A tyrosine on one of the target's helices, with glutamates nearby, marks the site where a nanobody (VHH) is modelled against a CGNR zinc finger domain-containing protein from Bacillales. All structures and binding outcomes here are computed, not measured.

Target sequence: MSKINTDAVTFIGERLCLNFANTASWHNREQPIERLINYETLVYWSKQMEIITLSQEKHLLEQAEISPHQAEKALANAIELREAIFRLFKAVATGQQGNSLDLAILNKYVNQAYSFVEITPKNRGYAFTFHKGQQEMNCMLWPIVQSAVNLLLSEDINRVKLCEGEPCGVLFCDVSRNKSRRWCSMEDCGNRAKAQRHYKKKINQK

Starting nanobody: QVQLVESGGGLVQAEGSLRLSCLVSGDIDFSSYLGWYRQAPGKQREFVARILSDGYTRYADSVRGRFTISKDNSKKTLYLQMGSLQPEDTAVYYCRLIGFGDYWGQGTQVTVSS

Modelled complex:
């Protein structure tokens, strides 16, 4: 309970892009809880997700001090992307067709991110890197976009689910053997949903 | 849940020194970003200093060399040692914690007389 704003939601989606989508909690409520309340919280989250280095973290925090308006724009861009990612994967999880406007938003950031891509040596092979874009104020978005593209184009797209706990709204990739996971967490949402069904059964038997 | 309480402000003559403290309470990871901000009368709130989890510090140009930020993780306390104070340092000083939330203290008044 006391760690709700740290470990409980950071990795629950099982994919970087879904963890990003989950940075606004309770999307099924009239007033979701926004966790990215300023640019510095986005930088903090990005460091916890290990998608920026210590050098990038220091640089981005300095740039936010120097250029507060640019930091606000960079946050707005991140939230725009997050909402598009959330709605696209929510549609996948619920068997609905994605909105073409959300796909257009994602593609805007795909084009931007991939303009910075280079192929570099890694271990015994090669990897994509975003070296040329690593100093941009939205640089944390490049690996997030890559995660979203990879998930959308993979067979694992069929494992994307929306938590069945009311009113949770968390997206996750179900990595269980039988694709049987229904809740983002049994300890929280699963137990709440089962208790709610138990109360409804008691009320109906009266 | 998270509370930040500043203390140590007051009236001091120019060239004097003060040490501000900020006690952080509640269920929060003290590896978050910790900092000091200030707001002079009629002006916008401005950055003073920040300390990161690895001990890296950064200062506004106006205070560099005169102010020192530090923290004590065991006491959950953030400090600002202010030296060579000038009348333009007169402001309400706020501590701030940024993690998965953004928290401010109530502020403590620092007044530097000429």
């Amino acid at each position: 309970m006391s760690k709700i704003n740290t470990d409980a939601v950071t990795f629950i989606g099982e994919r970087l892009c879904l963890n990003f989508a989950n940075t606004a909690s309770w999307h099924n409520r009239e007033q979701p809880i926004e966790r990215l309340i300023n640019y510095e919280t986005l930088v903090y989250w990005s460091k916890q997700m290990e998608i920026i280095t210590l050098s990038q973290e220091k640089h981005l925090l300095e740039q936010a001090e120097i250029s507060p308006h640019q930091a606000e724009k960079a946050l707005a861009n991140a939230i725009e992307l997050r909402e598009a990612i959330f709605r696209l994967f929510k549609a996948v999880a619920t068997g609905q067709q994605g909105n073409s406007l959300d796909l257009a938003i994602l593609n805007k950031y795909v084009n931007q991110a991939y303009s910075f891509v280079e192929i570099t040596p890694k271990n015994r092979g090669y990897a994509f890197t975003f070296h040329k874009g690593q100093q941009e104020m939205n640089c944390m978005l490049w690996p997030i976009v890559q995660s979203a593209v990879n998930l959308l184009l993979s067979e694992d797209i069929n494992r994307v689910k929306l938590c069945e706990g009311e009113p949770c709204g968390v997206l996750f990739c179900d990595v269980s053997r039988n694709k049987s996971r229904r809740w983002c967490s049994m300890e929280d949402c699963g137990n709440r949903a089962k208790a709610q069904r138990h109360y409804k059964k008691k009320i109906n038997q009266k | 849940q998270v509370q930040l309480v500043e203390s140590g402000g007051g009236l001091v003559q120019a060239e004097g020194s003060l040490r501000l403290s900020c006690l952080v309470s509640g269920d929060i990871d003290f590896s978050s970003y910790l900092g000091w901000y200030r707001q002079a009368p009629g002006k916008q709130r401005e950055f003073v200093a920040r300390i990161l989890s690895d001990g890296y510090t950064r200062y506004a140009d106006s205070v560099r060399g005169r102010f020192t930020i530090s923290k004590d993780n065991s006491k959950k306390t953030l400090y600002l040692q202010m030296g060579s104070l000038q009348p333009e340092d007169t402001a309400v000083y706020y501590c701030r914690l940024i993690g998965f939330g953004d928290y401010w203290g109530q502020g403590t008044q620092v007044t530097v007389s000429s």

Residues are numbered sequentially along each chain, not by an antibody scheme. The tyrosine is the target's Y44. Every edit is made to the nanobody, and each variant is built on and compared with the incumbent, the leading design at that point.

## Variant 1: R58S

R58S: a better binder, by prediction. In CDR2, R58 forms salt bridges with the target's E62 and E65, whereas serine makes no lasting contact. Elsewhere, the binder's F100 gains contact with target T10. Losing salt bridges does not explain a gain, though exposed ones often barely repay the cost of shedding water and fixing a flexible side chain. This variant becomes the incumbent.

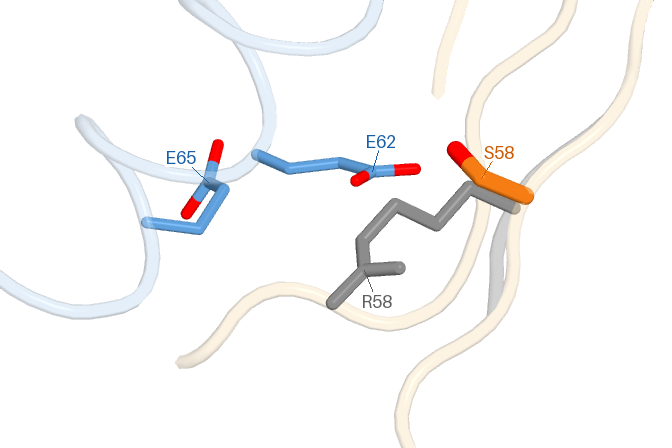
R58S near target E62 and E65, with the old side chain gray, the new one orange and target residues blue. Only one of the repeated predictions is pictured each time, with dashes for its possible hydrogen bonds; the text follows the consensus of the predictions, so the two can differ.

## Variant 2: G99K

The G99K variant is predicted to bind less tightly than the incumbent. G99 in CDR3 only grazes the target's T41 and Y44. Lysine rests against Y44, and binder R50 gains contact with target L61. The added contacts do not pay, perhaps because the loop needs glycine's small size or backbone freedom. Glycine stays.

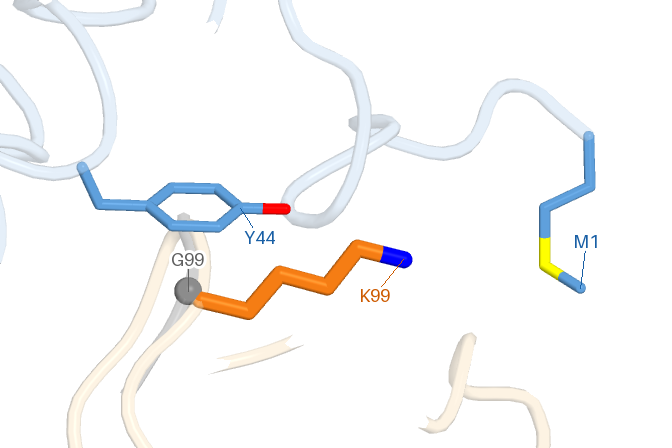
G99K with target M1 and Y44.

## Variant 3: R96K

Predicted outcome for R96K: a large loss of affinity. R96 in CDR3 lies at the edge of contact with the target's N38 and E40, and the lysine variant cannot be placed reliably. Since the charge is preserved, arginine's reach or its broad hydrogen-bonding group may matter, although its slight contacts do not show how. Arginine stays.

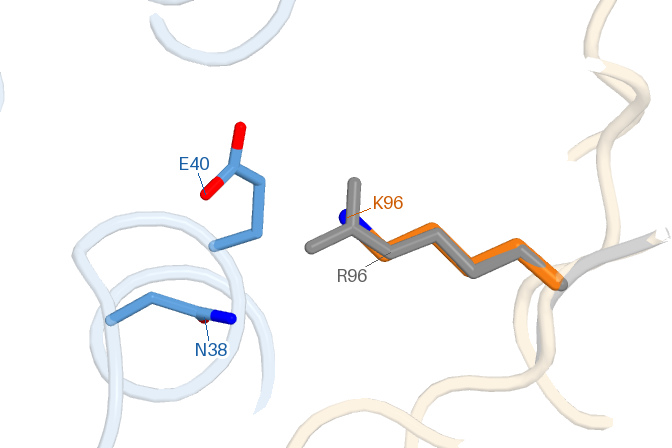
R96K, laid onto the earlier design's pose, with target N38 and E40.

## Variant 4: Y56F

Should Y56F be adopted, the target is expected to be held about equally tightly. Either ring at this CDR2 position lies against the target's K58, so the hydroxyl appears to add little in this incumbent. The edit is not kept.

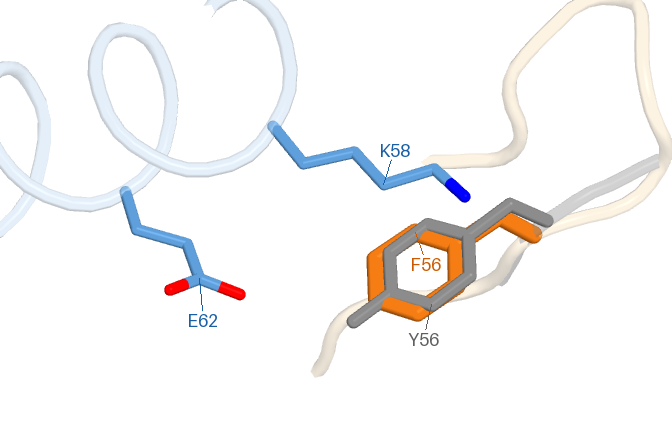
Y56F with target K58 and E62.

## Variant 5: G99V

G99V: a much worse binder in the model. Valine meets the target's Y44 more fully than glycine does, but other contacts shift. Binder F100 trades target T6 and T10 for T23, and binder L52 loses target K58. A branched side chain here probably displaces the loop and its neighbouring phenylalanine. The incumbent stands.

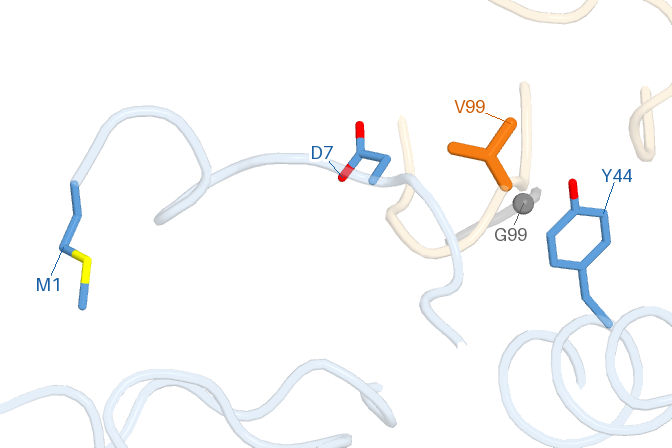
G99V with target M1, D7 and Y44.

## Variant 6: F100L

The F100L variant is computed to bind more weakly than the incumbent. In CDR3, F100 nestles among the target's T6, T10, Y44, W45 and Q48. Leucine retains only Y44, while binder R50 picks up target L61. Hydrophobicity alone seems insufficient where a broad, flat ring can reach several surfaces at once. Phenylalanine stays.

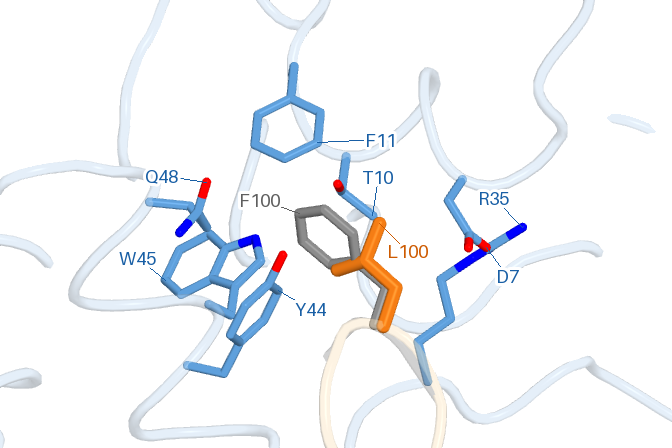
F100L with target residues including T10, Y44, W45 and Q48.

## Variant 7: F100N

For F100N, the prediction is a large loss of affinity. The ring that lay against the target's Y44 and W45 gives way to a small polar amide, and no dependable binding arrangement emerges. The order of phenylalanine, leucine, then asparagine suggests that both size and nonpolar surface count. The edit is dropped.

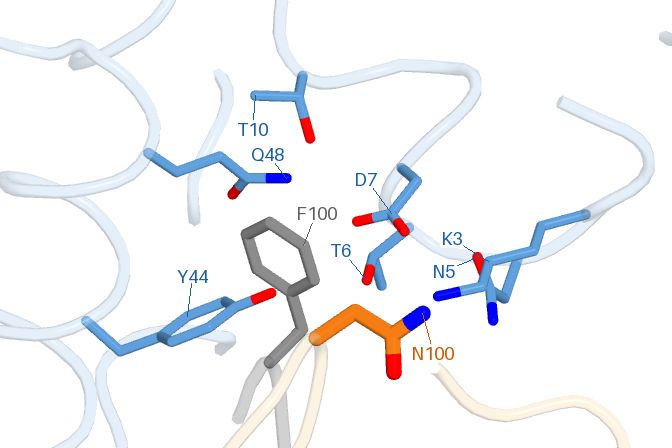
F100N with target residues including T6, T10, Y44 and Q48.

## Variant 8: D102Y

With D102Y, the modelled hold on the target is far weaker. D102 in CDR3 touches the target's I37 and hydrogen-bonds to N38, both in a loop. The tyrosine variant has no trustworthy placement, plausibly because a bulky, neutral ring cannot stand in for the carboxylate. Aspartate stays.

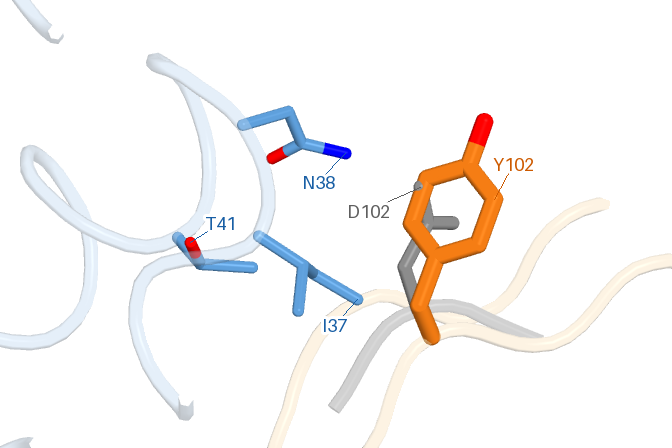
D102Y, laid onto the earlier design's pose, with target I37, N38 and T41.

## Variant 9: I98V

I98V: a better predicted binder. Valine keeps this CDR3 position's contacts with the target's E40 and T41, and binder R96 now forms a salt bridge with E40. Removing one carbon may let the charged pair approach, showing how an edit can act through a neighbour. The incumbent is now R58S+I98V.

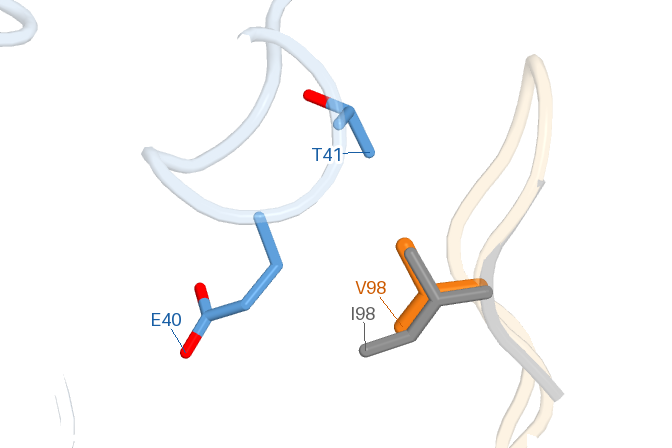
I98V with target E40 and T41.

## Variant 10: G99K

On this new background, the G99K variant is predicted to bind far less tightly than the incumbent. Lysine again replaces glycine's glancing contacts by leaning on the target's Y44, while binder F100 loses target T10 and Q48. As with valine, the side chain seems to unsettle the adjacent ring. The edit is discarded.

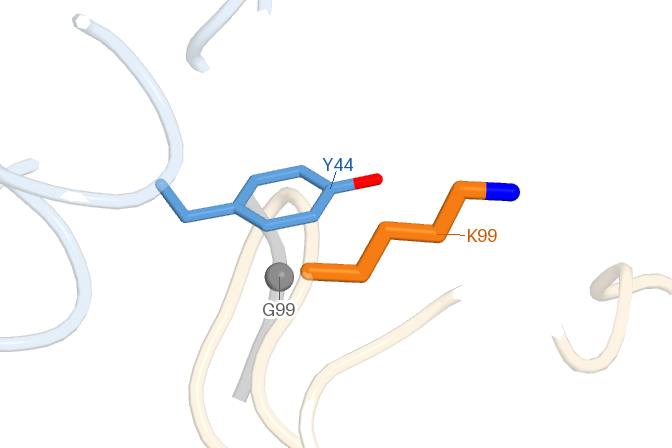
G99K with target Y44.

## Variant 11: S31W

Computed outcome for S31W: a large loss of affinity. Serine in CDR1 merely brushes the target's Y44, and tryptophan does no more. The contacts do not explain the drop, though so much bulk could disturb the loop. Serine stays.

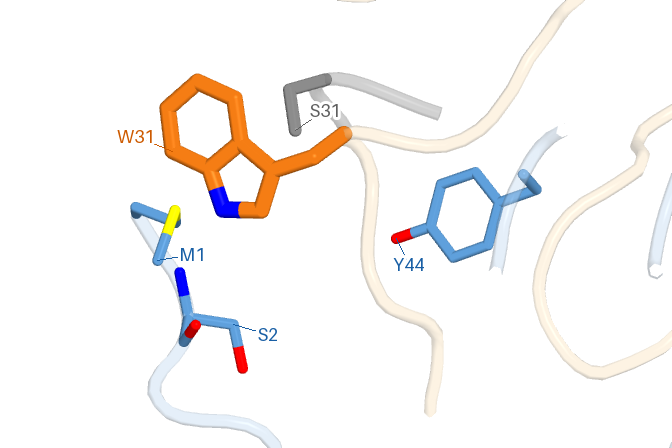
S31W with target M1, S2 and Y44.

## Variant 12: G101N

Should G101N be adopted, the predicted hold on the target stays about the same. This CDR3 glycine skims the target's I37 and T41, while asparagine skims R35 instead, and binder V98 loses target T41. The position appears peripheral enough to accept a modest polar side chain. The incumbent is unchanged.

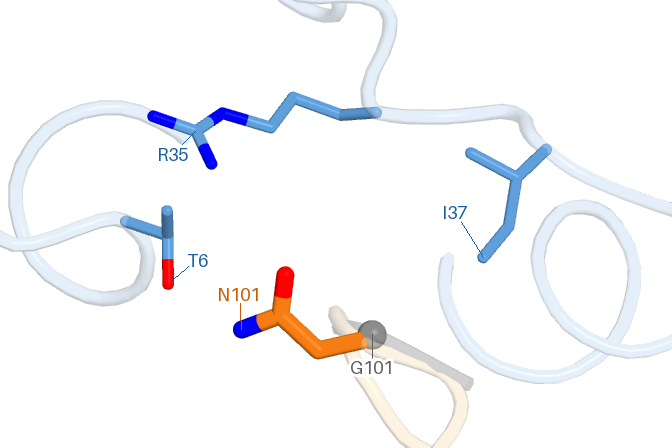
G101N with target T6, R35 and I37.

## Variant 13: D102E

D102E: essentially no change in predicted binding. Glutamate preserves the contact with the target's I37 and the hydrogen bond to N38, although binder F100 loses target T10. Set beside the tyrosine result, this suggests that the carboxylate matters more than its exact reach. Aspartate is retained.

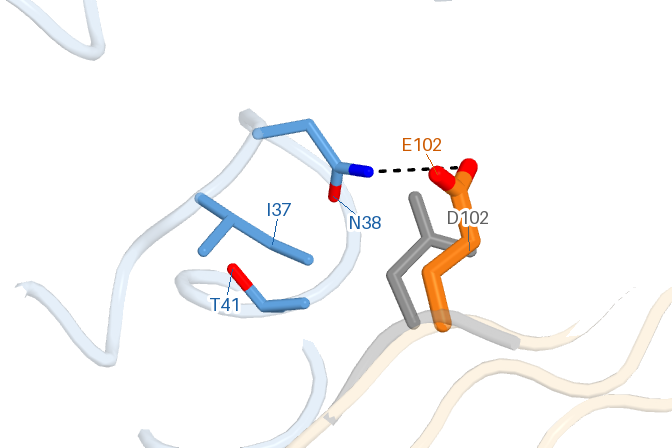
D102E with target I37, N38 and T41.

## Variant 14: R50M

The R50M variant is modelled as binding far less tightly than the incumbent. R50 in CDR2 lies against the target's E65, forms a salt bridge with it and hydrogen-bonds to the backbone of L61. Methionine is long but can reproduce neither polar interaction, a likely reason that no convincing complex is found. Unlike R58, this arginine appears hard to spare, and it stays.

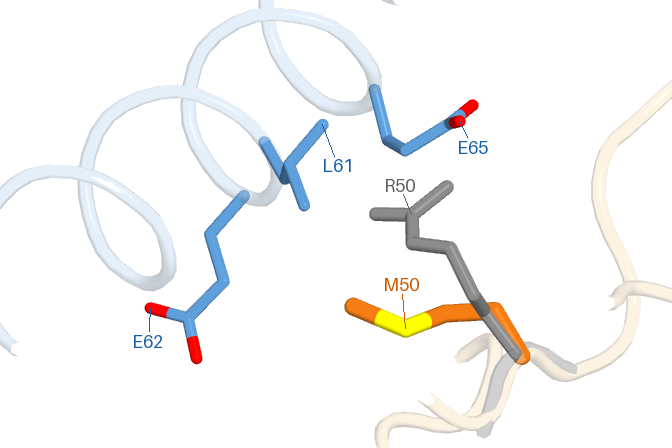
R50M, laid onto the earlier design's pose, with target L61, E62 and E65.

## Variant 15: L52V

Predicted outcome for L52V: a loss of affinity. L52 in CDR2 sits against the target's K58 and L61, whereas valine only just reaches E57 and L61. Binder Y33 gains contact with target V43, evidently not enough to compensate. Shortening helped at position 98, where contacts survived, but here it probably leaves a gap. Leucine stays.

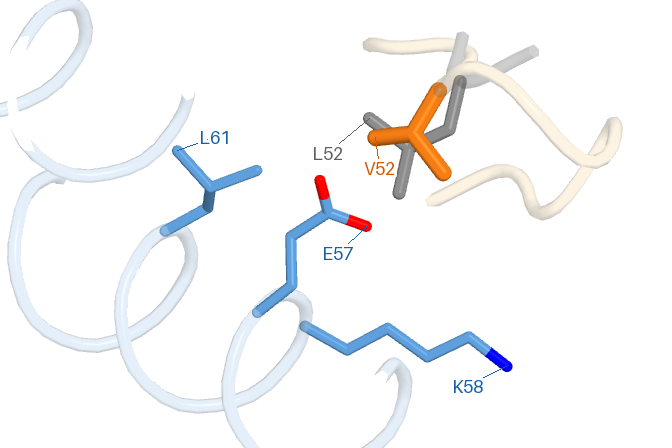
L52V with target E57, K58 and L61.

## Variant 16: Y56S

With Y56S, the target is expected to be held more tightly. Serine gives up most of the ring's contact with the target's K58. However, the backbone of binder T57 now hydrogen-bonds to K58, and binder S58 meets target E62 and hydrogen-bonds to it. Since phenylalanine changed little, removing the ring is probably what lets CDR2 settle against the helix. The incumbent becomes R58S+I98V+Y56S.

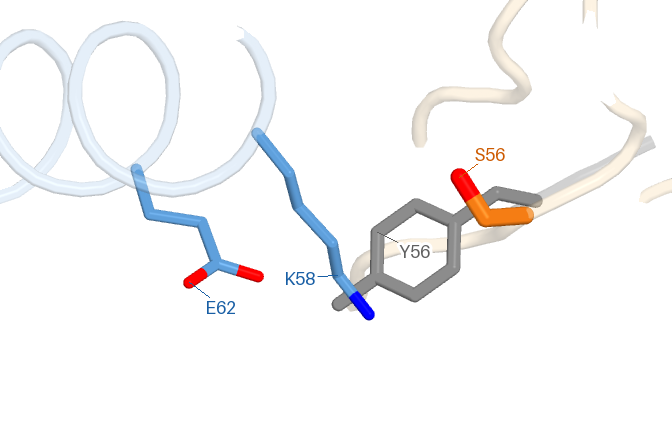
Y56S with target K58 and E62.

## Variant 17: Y33G

Y33G: a much worse binder, by computation. Y33 in CDR1 lies against the target's Y44, E57 and L61, hydrogen-bonding to E57 and the Y44 backbone. Glycine sustains none of this. Binder S53 gains a hydrogen bond to target E57, but binder R50, T57 and S58 lose theirs to target L61, K58 and E62. The tyrosine thus seems to brace CDR2 as well, and it stays.

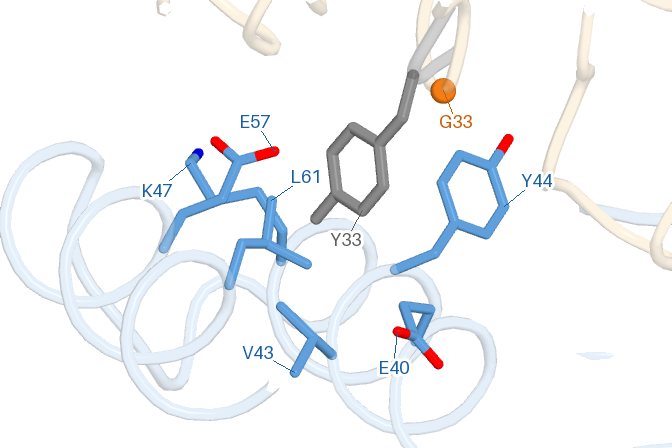
Y33G with target residues including Y44, E57 and L61.

## Variant 18: G99K

Built on R58S+I98V+Y56S, the G99K variant is predicted to bind far less tightly than the incumbent. Lysine once more presses against the target's Y44, where glycine made only light contact. No other contact change accounts for the drop, but the repeated result fits a loop that needs glycine here. The incumbent stands.

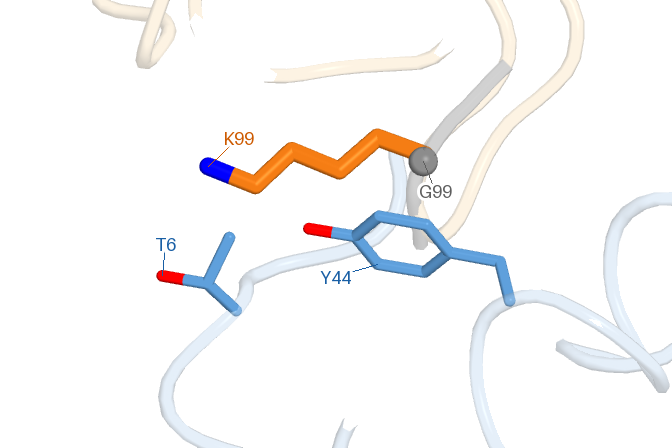
G99K with target T6 and Y44.

## What the target wants

The best design is Y56S+R58S+I98V. It is predicted to bind far better than the starting nanobody, with moderate confidence in the modelled interface.

Final nanobody: QVQLVESGGGLVQAEGSLRLSCLVSGDIDFSSYLGWYRQAPGKQREFVARILSDGSTSYADSVRGRFTISKDNSKKTLYLQMGSLQPEDTAVYYCRLVGFGDYWGQGTQVTVSS

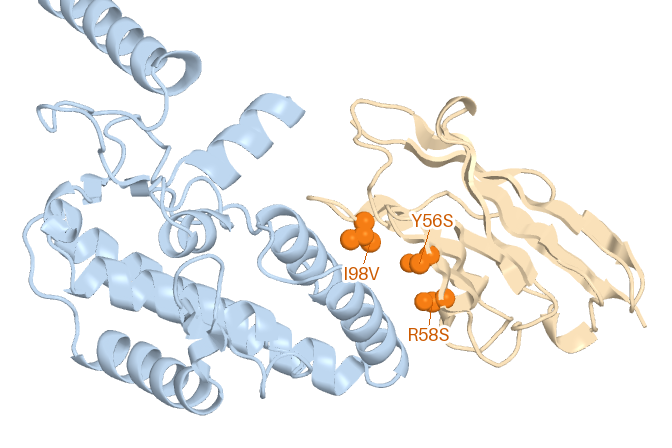
The final complex, with the target pale blue, the binder pale orange and side chains that differ from the start as orange spheres.

The predictions favor two aromatic anchors around the target's Y44. Binder F100 also reaches target D7, W45 and Q48, while binder Y33 combines ring contacts with hydrogen bonds and extends to target E57 and L61. Leucine at binder position 52 covers target K58 and L61.

They also favor particular charges: binder R50 for target E65, which framework Y37 and F47 also contact, binder R96 for target E40, and an acidic residue at binder position 102 for target N38. Smaller side chains are preferred at binder positions 56, 58 and 98, apparently allowing closer polar pairing with target K58, E62 and E40.

The predictions disfavor replacing the binder's G99 with lysine or valine, adding a large ring at 31 or 102, shrinking 33, 52 or 100, and giving up the arginines at 50 and 96.